# Nanobody substitutions at the interface with a DUF4198 protein

The target was a DUF4198 domain-containing protein from Campylobacterales.

Target sequence, possibly a single domain: MILIGLGSQLVAHTLWIDDNFKVHQGHMHQESLQNSKHRIAKQEIDNFLCLKDSIVKKSNGNTIAKSGCDAIFVTLHSGYYTKTPYGTKKLSKDKIKMPIESWESIESVKRLYTDNKTPYRHGLELVLRNNLSGLKVGDKARLTVYYKGKVLSGVILANGHKTIGMSDKNGHVNIKIRHKGLQNIKASYTRKGDGVKCDKIIHTTTLNFKINP

Starting nanobody, numbered sequentially along the chain: EVQLVESGGGVVQPGRSLRLSCAASGFPFRLFSMHWVRQAPGKGLEWIGNINQFGKTNYNPSLKSLVTISRDDSTNTLYLQMNSLRAEDTAIYYCAREPPPFFYNYDDDFGLAYWGKGTLVTVSS

The predicted pose of the binder on its target:
Amino acid sequence: MILIGLGSQLVAHTLWIDDNFKVHQGHMHQESLQNSKHRIAKQEIDNFLCLKDSIVKKSNGNTIAKSGCDAIFVTLHSGYYTKTPYGTKKLSKDKIKMPIESWESIESVKRLYTDNKTPYRHGLELVLRNNLSGLKVGDKARLTVYYKGKVLSGVILANGHKTIGMSDKNGHVNIKIRHKGLQNIKASYTRKGDGVKCDKIIHTTTLNFKINP
Amino acid sequence: EVQLVESGGGVVQPGRSLRLSCAASGFPFRLFSMHWVRQAPGKGLEWIGNINQFGKTNYNPSLKSLVTISRDDSTNTLYLQMNSLRAEDTAIYYCAREPPPFFYNYDDDFGLAYWGKGTLVTVSS
């Protein structure tokens, strides 16, 4: 069955963090964020970390000090999903009669407001090695992929359904910047599940930063 | 480019066995779940089963006793072993790859992003 209704300018479902530190989930419009189909995440947020002046501080996600954050790293509550012939259910494998594929989903998003080249050491994470002020359309975003603070090879980067890169043995991957405004670079790392509640554990993270006009 | 090429189809007598192959290229095969799907004449698509990158399989319960899915990551090849073939197993058999992983909800894509052209299996006397 062909999915109808997604415009060519919308990306697949993703996460992003705006200039007011709010977490959005939905379909981001790359060229006109106001045309995005999305909602603000609230109770979905499990952990909200603010980096300010090299200090990491946990927040409840609804209150940010007036001084702001240099970077924000957010983790959502994990959940179980099982694909069936009738669609995907938010249920573990052991609760589904005809499972096609089952996974635990672990999602995070990081937004850079300033340079941050040090990992938060929480789960799957992308670290930008470039200085933000020097990046423009046509440049390569030079990324390092970490899992719990250690470099990780073989991590797939994708844009919607298209794989756009994979981390090397040093955890490095370079992604061309193709548009101005808020960037949304996605990575995925899959681990083996327990076979009972899920067949695999899918870690998905996004990295946001702005490319100025 | 992602490419999936099925082979091994043909005419077989009822009761015989047949092994289908799917040669994959253009993506890191070892990192993706792979599926077999078939379409009998005049019928809709029927999911047969899958195998994930860790070797875990799931099968359509109605076909579970008749089929085995395996993979060889060193040759980027997916296999479907079919036993005790019946006339109703006549179909075009497709291999398919899952889409890249990302956040999904209940209104997501239907999950199989890349398909081969299929190989025809005809079971007749």
């Amino acid at each position: 069955m062909i999915l109808i209704g997604l415009g060519s300018q919308l990306v697949a479902h993703t996460l992003w963090i705006d200039d007011n530190f709010k977490v959005h989930q939905g379909h981001m419009h790359q060229e006109s964020l106001q045309n995005s189909k999305h909602r603000i995440a609230k109770q979905e947020i499990d952990n909200f970390l603010c980096l300010k002046d090299s200090i990491v501080k946990k927040s409840n996600g609804n209150t940010i000090a007036k001084s702001g954050c240099d970077a924000i790293f957010v983790t959502l509550h994990s959940g179980y999903y099982t694909k069936t012939p009738y669609g995907t259910k938010k249920l573990s494998k052991d609760k589904i009669k005809m499972p096609i594929e089952s996974w635990e989903s672990i999602e995070s998003v990081k937004r850079l407001y300033t340079d941050n080249k040090t990992p938060y050491r929480h789960g799957l994470e992308l670290v930008l090695r470039n200085n933000l002020s020097g990046l423009k359309v046509g440049d390569k975003a030079r990324l390092t992929v970490y899992y719990k603070g250690k470099v990780l090879s073989g991590v797939i980067l994708a844009n919607g359904h298209k794989t756009i890169g994979m981390s090397d043995k040093n955890g490095h991957v370079n992604i061309k910047i193709r548009h101005k405004g808020l960037q949304n670079i996605k990575a995925s790392y899959t681990r083996k599940g327990d076979g009972v509640k899920c067949d695999k554990i899918i870690h998905t993270t996004t990295l946001n930063f702005k490319i100025n006009p | 480019e992602v490419q999936l090429v099925e082979s091994g189809g043909g005419v077989v007598q009822p009761g015989r066995s047949l092994r289908l192959s799917c040669a994959a290229s253009g993506f890191p095969f070892r990192l993706f779940s792979m599926h077999w799907v078939r379409q009998a004449p005049g019928k809709g698509l029927e999911w047969i089963g899958n195998i994930n990158q860790f070797g875990k399989t799931n099968y359509n319960p109605s076909l579970k006793s008749l089929v085995t899915i395996s993979r060889d990551d060193s040759t980027n090849t997916l296999y479907l072993q079919m036993n005790s073939l019946r006339a109703e197993d006549t179909a075009i058999y497709y291999c398919a790859r899952e889409p890249p992983p990302f956040f999904y909800n209940y209104d997501d894509d239907f999950g199989l992003a890349y398909w081969g052209k299929g190989t025809l299996v005809t079971v007749s006397s």

All structures, and every gain, loss or lack of change described here, were computed rather than measured.

## Aromatic and charged positions across the CDRs

The first variant combined F54Q in CDR2 with F103H in CDR3. The binder's F54 had rested against target T190, R191 and K192, and its F103 against target H13. The pair was far inferior to the starting design by the score. No reliable complex was modelled; lost nonpolar packing may explain this, although the two effects were not separated.

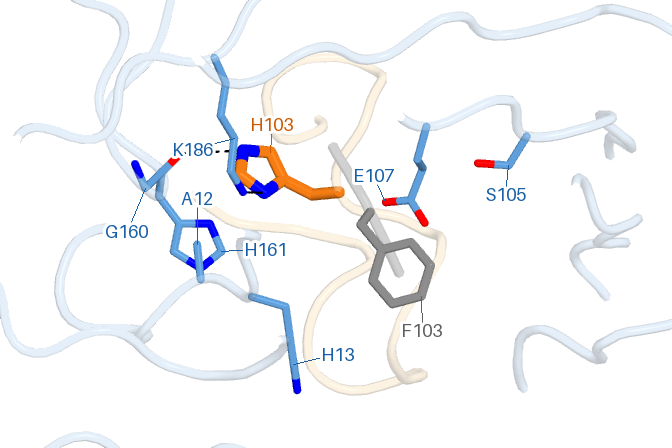
F103H near target A12, H13 and H161, with the old side chain gray, the new one orange and target residues blue. These views use one predicted model apiece and draw its polar contacts as dashes; the description keeps to bonds found in a majority of the models.

D109P replaced a CDR3 aspartate that had no consistent contact with the target. Predicted binding was essentially unchanged. The binder shifted so that P109 met target P85 and F110 met target I100, while F103 left target H13, perhaps an even exchange.

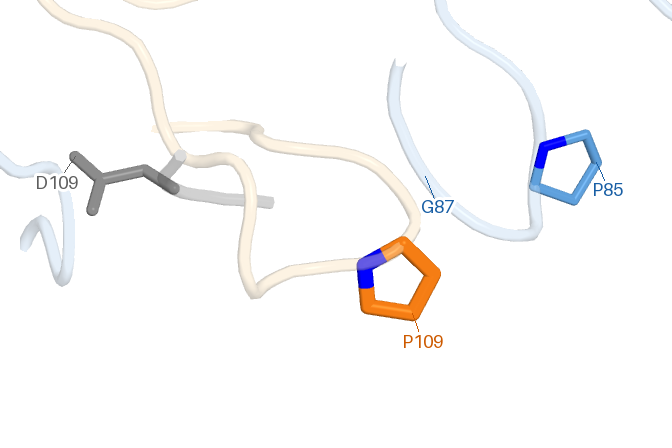
D109P near target P85 and G87, with the old binder laid onto the new pose.

Y106G removed a CDR3 ring that only grazed target T88. The variant was level with the starting design by the score. The glycine lay at the edge of target Y81, and the result suggested that the tyrosine contributed little in this pose.

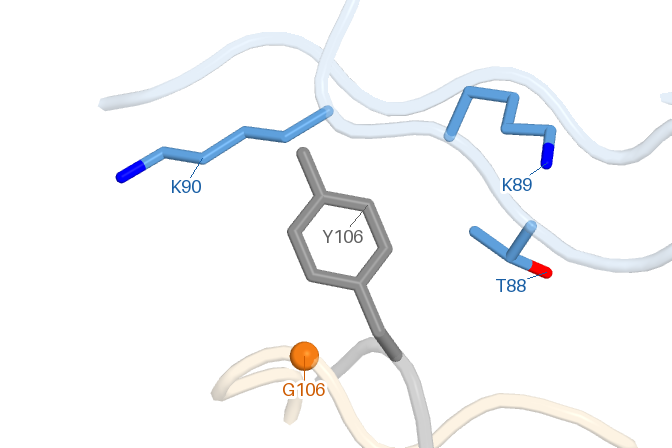
Y106G beside target T88, K89 and K90.

F54Y added a hydroxyl to the binder ring lying on target T190, R191 and K192. This alone was predicted to diminish binding greatly. The binder could no longer be placed with confidence, suggesting that the site poorly accommodated a longer ring with a polar tip.

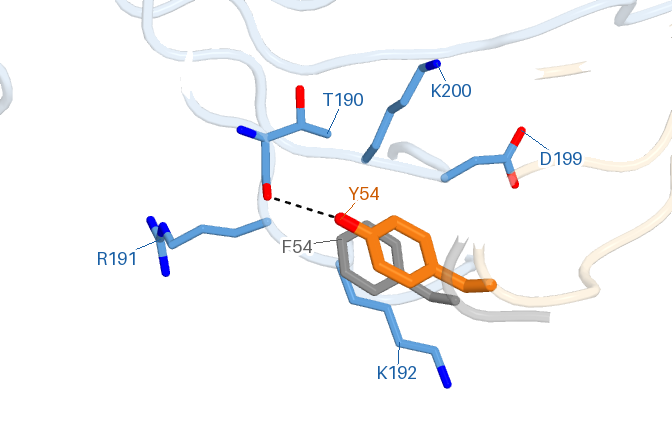
F54Y beside target T190, R191 and K192.

S33W replaced a CDR1 serine that hydrogen-bonded to target E101 and K200. By the score, it was far inferior. No dependable pose emerged, plausibly because tryptophan was too bulky to stand in for a small hydroxyl beside these charged residues.

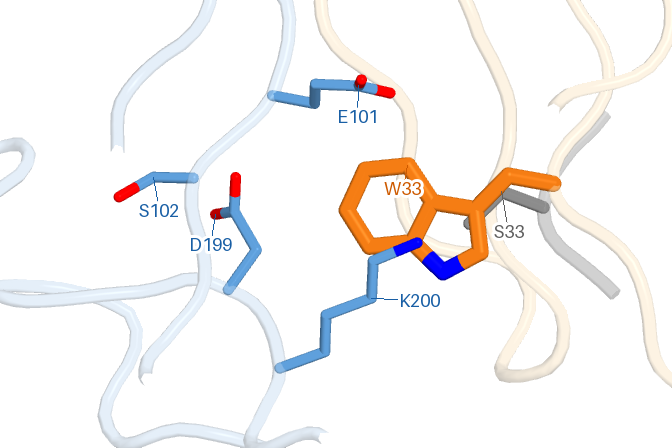
S33W near target E101 and K200.

E98D and Y104E were made together in CDR3, where E98 formed a salt bridge with target K200 and Y104 leaned on target W103. The predicted effect was neutral. In a shifted pose, D98 paired with target K83 but sat near the like-charged target E101, and E104 hydrogen-bonded to target H13 and, backbone to backbone, to V11. Losses may have offset these gains, including the bond from binder N50 to target E101.

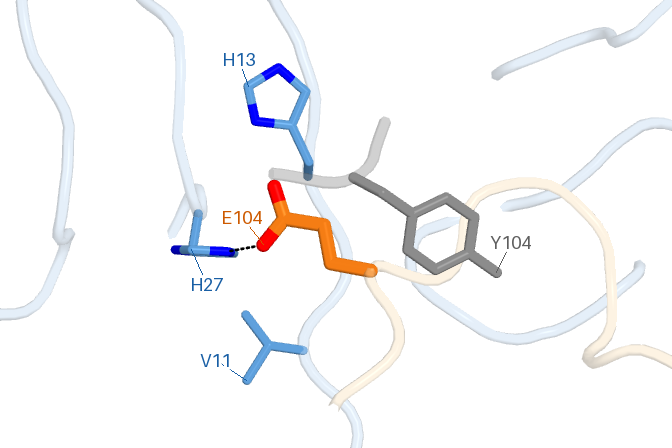
Y104E near target V11, H13 and H27, with the old binder laid onto the new pose.

F54Y was then paired with F103W, enlarging the rings that touched target T190–K192 and H13, respectively. Predicted binding diminished sharply, and the starting design remained the running best. The complex could not be modelled reliably, but F54Y had done this alone, so little could be inferred about the tryptophan.

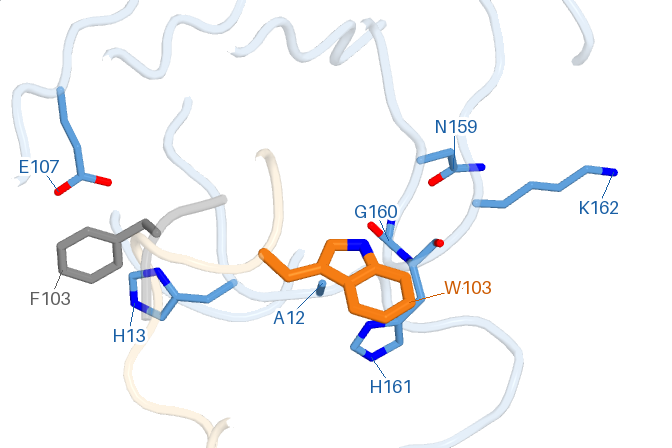
F103W near target A12, H13 and H161, with the variant laid onto the earlier design's pose.

## The CDR2 edge and the CDR3 loop

The next variant carried K56R and Y104F. In CDR2, K56 had touched target D199 while lying near the positive target K93; in CDR3, Y104 had contacted target W103. The combination was superior by the score and became the running best. R56 lay along target K192, G195 and D199 and hydrogen-bonded to the backbone of G193 and D199, although K192 was now a like-charged neighbour. F104 only brushed target V11 and A12, and a shift in pose brought binder F110 onto target P85 and I100. Arginine's several hydrogen-bond donors may have suited this target loop, but neither substitution was tested alone.

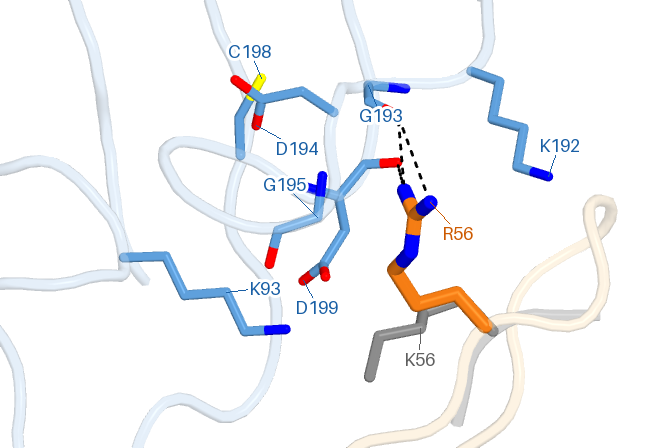
K56R beside target K93, K192, G193, G195 and D199.

On that background, F110Y and G111E altered a CDR3 ring resting on target P85 and I100 and a glycine in marginal contact with target K83. Predicted binding stayed about the same. E111 formed a salt bridge with K83, while Y110 bonded to that lysine through its backbone and lost the ring's earlier packing. As the pose moved, polar gains may simply have replaced nonpolar ones.

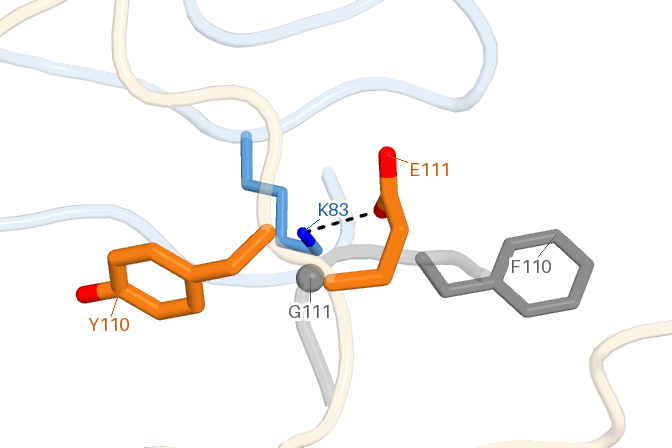
F110Y and G111E beside target K83, with the old binder laid onto the new pose.

F103Y and Y114F added a hydroxyl to the CDR3 ring on target H161 and removed one from a residue with no stable target contact. The score did not distinguish the variant from the running best. Y103 only skimmed target H161 and F114 remained unengaged, so neither hydroxyl appeared important.

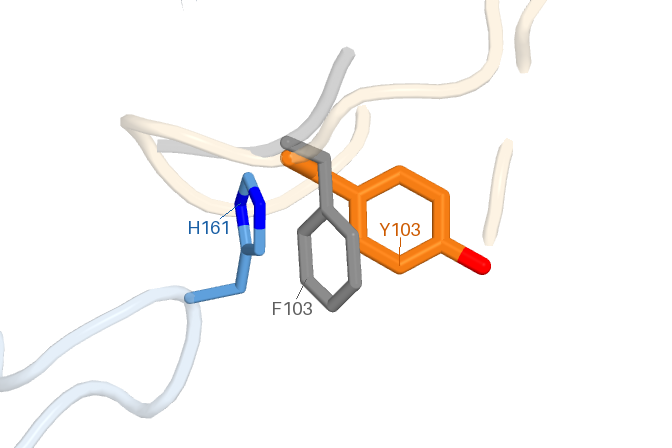
F103Y beside target H161.

## CDR3 against the target strands

F102Y was combined with L112H. Binder F102 covered a strand surface formed by target I156, L157, A158, K186, A187 and S188, whereas L112 made no lasting contact. The variant proved inferior by the score. Y102 left much of that surface and hydrogen-bonded to target T163 and the backbone of H161, H112 barely reached target Q9 and L10, and F110 lost its packing. The hydroxyl may have drawn the ring off a largely nonpolar patch, though L112H could have contributed.

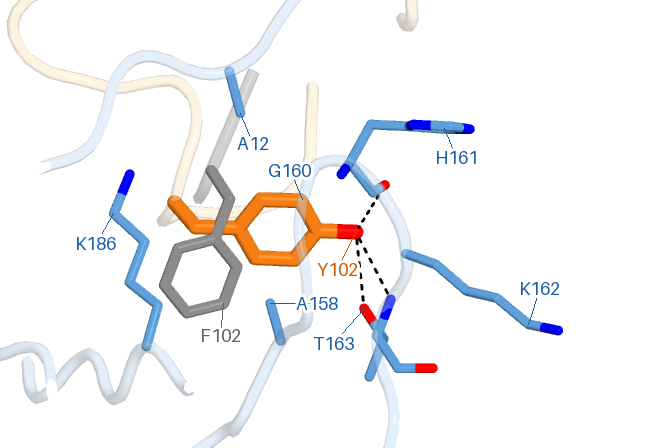
F102Y near target A158, H161, T163 and K186.

F102I placed a branched aliphatic side chain where the phenylalanine had met the same strands. It was predicted to boost binding and was carried forward. I102 kept all of the ring's packing partners and added a hydrogen bond from its backbone to target K186. With the accompanying shift, binder P101 reached target I202 and binder F103 reached target A158. The more compact hydrophobic residue probably let the loop settle closer.

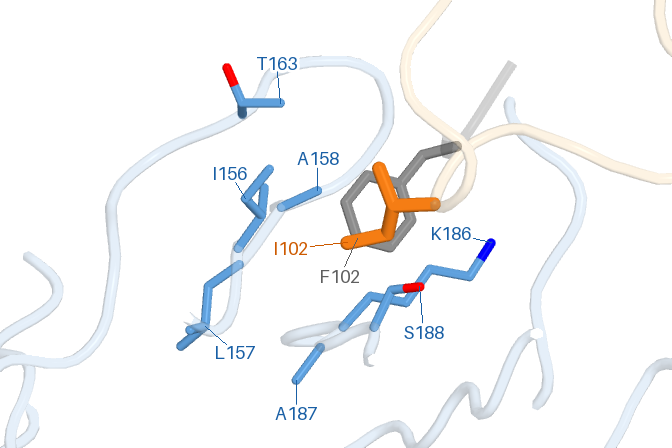
F102I against target I156, L157, A158, K186, A187 and S188.

I102L and F110W then changed that isoleucine and enlarged the residue whose backbone bonded to target K83. The result was far inferior to the running best by the score. W110 lay against target K83, P85 and I100, but L102 lost target I156, and the recently gained contacts of binder P101 and F103 disappeared. Isoleucine's branching near the backbone may have mattered, or the tryptophan may have strained the loop.

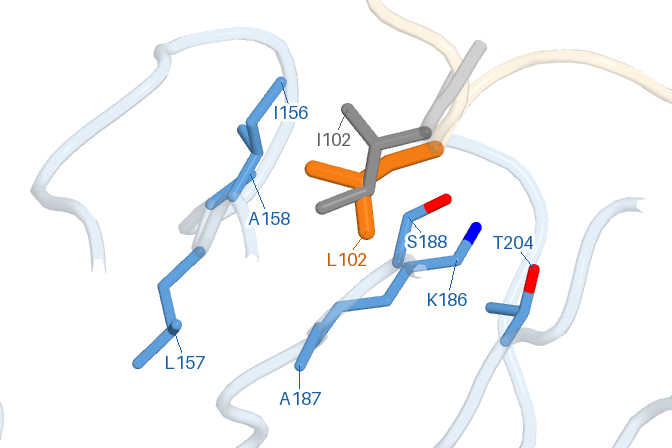
I102L near target I156, A158, K186 and S188.

## CDR2 and CDR3 around target K200

Q53D and N105Q replaced a CDR2 glutamine in light contact with target T190 and K200 and a CDR3 asparagine resting on target H13. Together they were predicted to diminish binding. D53 formed a salt bridge with target K200, while Q105 left target H13 and only grazed W103 and E107. The lost packing may have outweighed the charge pair, or the short aspartate may have fitted poorly.

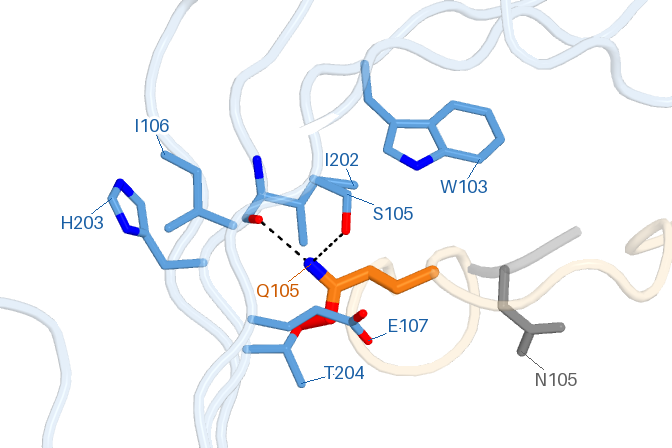
N105Q near target W103, S105 and E107.

R56S shortened the arginine that ran along target K192, G195 and D199 and bonded to that loop's backbone. It made no appreciable difference to predicted binding. Serine scarcely reached target K192 and D199, and binder N52 gained contact with target K200. Relief of repulsion from K192 may have balanced the losses; in any case, arginine appeared dispensable here, although it stayed in the running best.

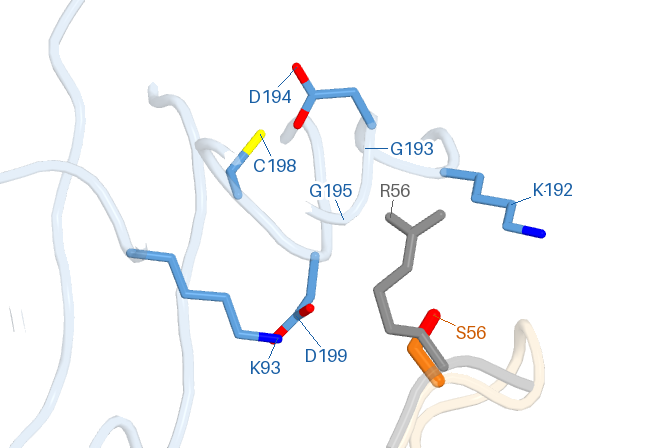
R56S beside target K192, G193, G195 and D199.

Q53E was paired with E98D. Binder Q53 lay at the fringe of target T190 and K200, and binder E98 now pressed against the like-charged target E101. Superior by the score, this variant became the running best. E53 both lay against target K200 and formed a salt bridge with it, and binder F54 also reached that lysine. D98 remained near target E101 but no longer pressed on it. A longer acid facing the lysine and a shorter one facing the glutamate may both have helped, but their shares were not isolated.

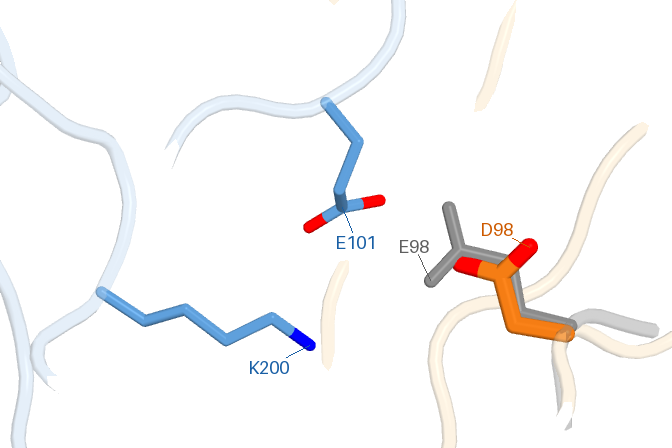
E98D near target E101 and K200.

F54Y and Y106H altered binder rings that by then contacted target T190, R191, K192 and K200, and target Y81, T88, K89 and K90, respectively. Predicted binding diminished. Y54 kept its packing and hydrogen-bonded to target T190 and the backbone of R191, whereas H106 retained only target Y81. Reduced packing at position 106 was a plausible cause. The contacts of Y54 revealed no defect, although every variant containing it had been inferior.

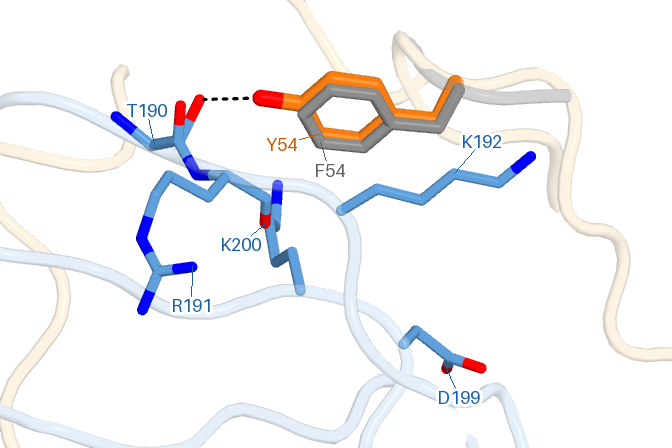
F54Y beside target T190, R191, K192 and K200.

## The interface as a whole

The overall best design carried Q53E, K56R, E98D, F102I and Y104F. It was far superior to the starting design by the score, and its interface was modelled with confidence.

Final sequence: EVQLVESGGGVVQPGRSLRLSCAASGFPFRLFSMHWVRQAPGKGLEWIGNINEFGRTNYNPSLKSLVTISRDDSTNTLYLQMNSLRAEDTAIYYCARDPPPIFFNYDDDFGLAYWGKGTLVTVSS

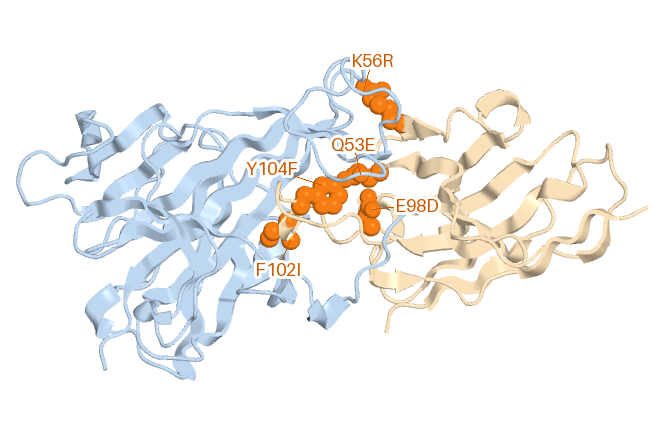
The final complex, with the target pale blue, the binder pale orange and the side chains that differ from the start as orange spheres.

The predictions favored a binder with two hydrophobic anchors: isoleucine at 102 on the target strands around A158 and A187, and phenylalanine at 54 against target T190–K192. Around target K200 and E101, they favored a small hydrogen-bonding serine at 33, and glutamate at 53 together with aspartate at 98.

In the final model, binder F104 lay on target E101, W103, K200 and I202, binder N105 on target H13, and binder Y106 on target Y81 and T88–K90. Aromatic rings at 104 and 106 and a short amide at 105 thus seemed worth keeping, though none was tested alone in that pose. Binder W47, N50 and N58 engaged target I100 but were never varied, while position 56 accepted either arginine or serine.

The predictions disfavored bulk at 33 and polar replacements at 54 and, on the weaker evidence of paired substitutions, tyrosine or leucine at 102. An added salt bridge or hydrogen bond did not reliably boost predicted binding when existing packing was lost alongside it.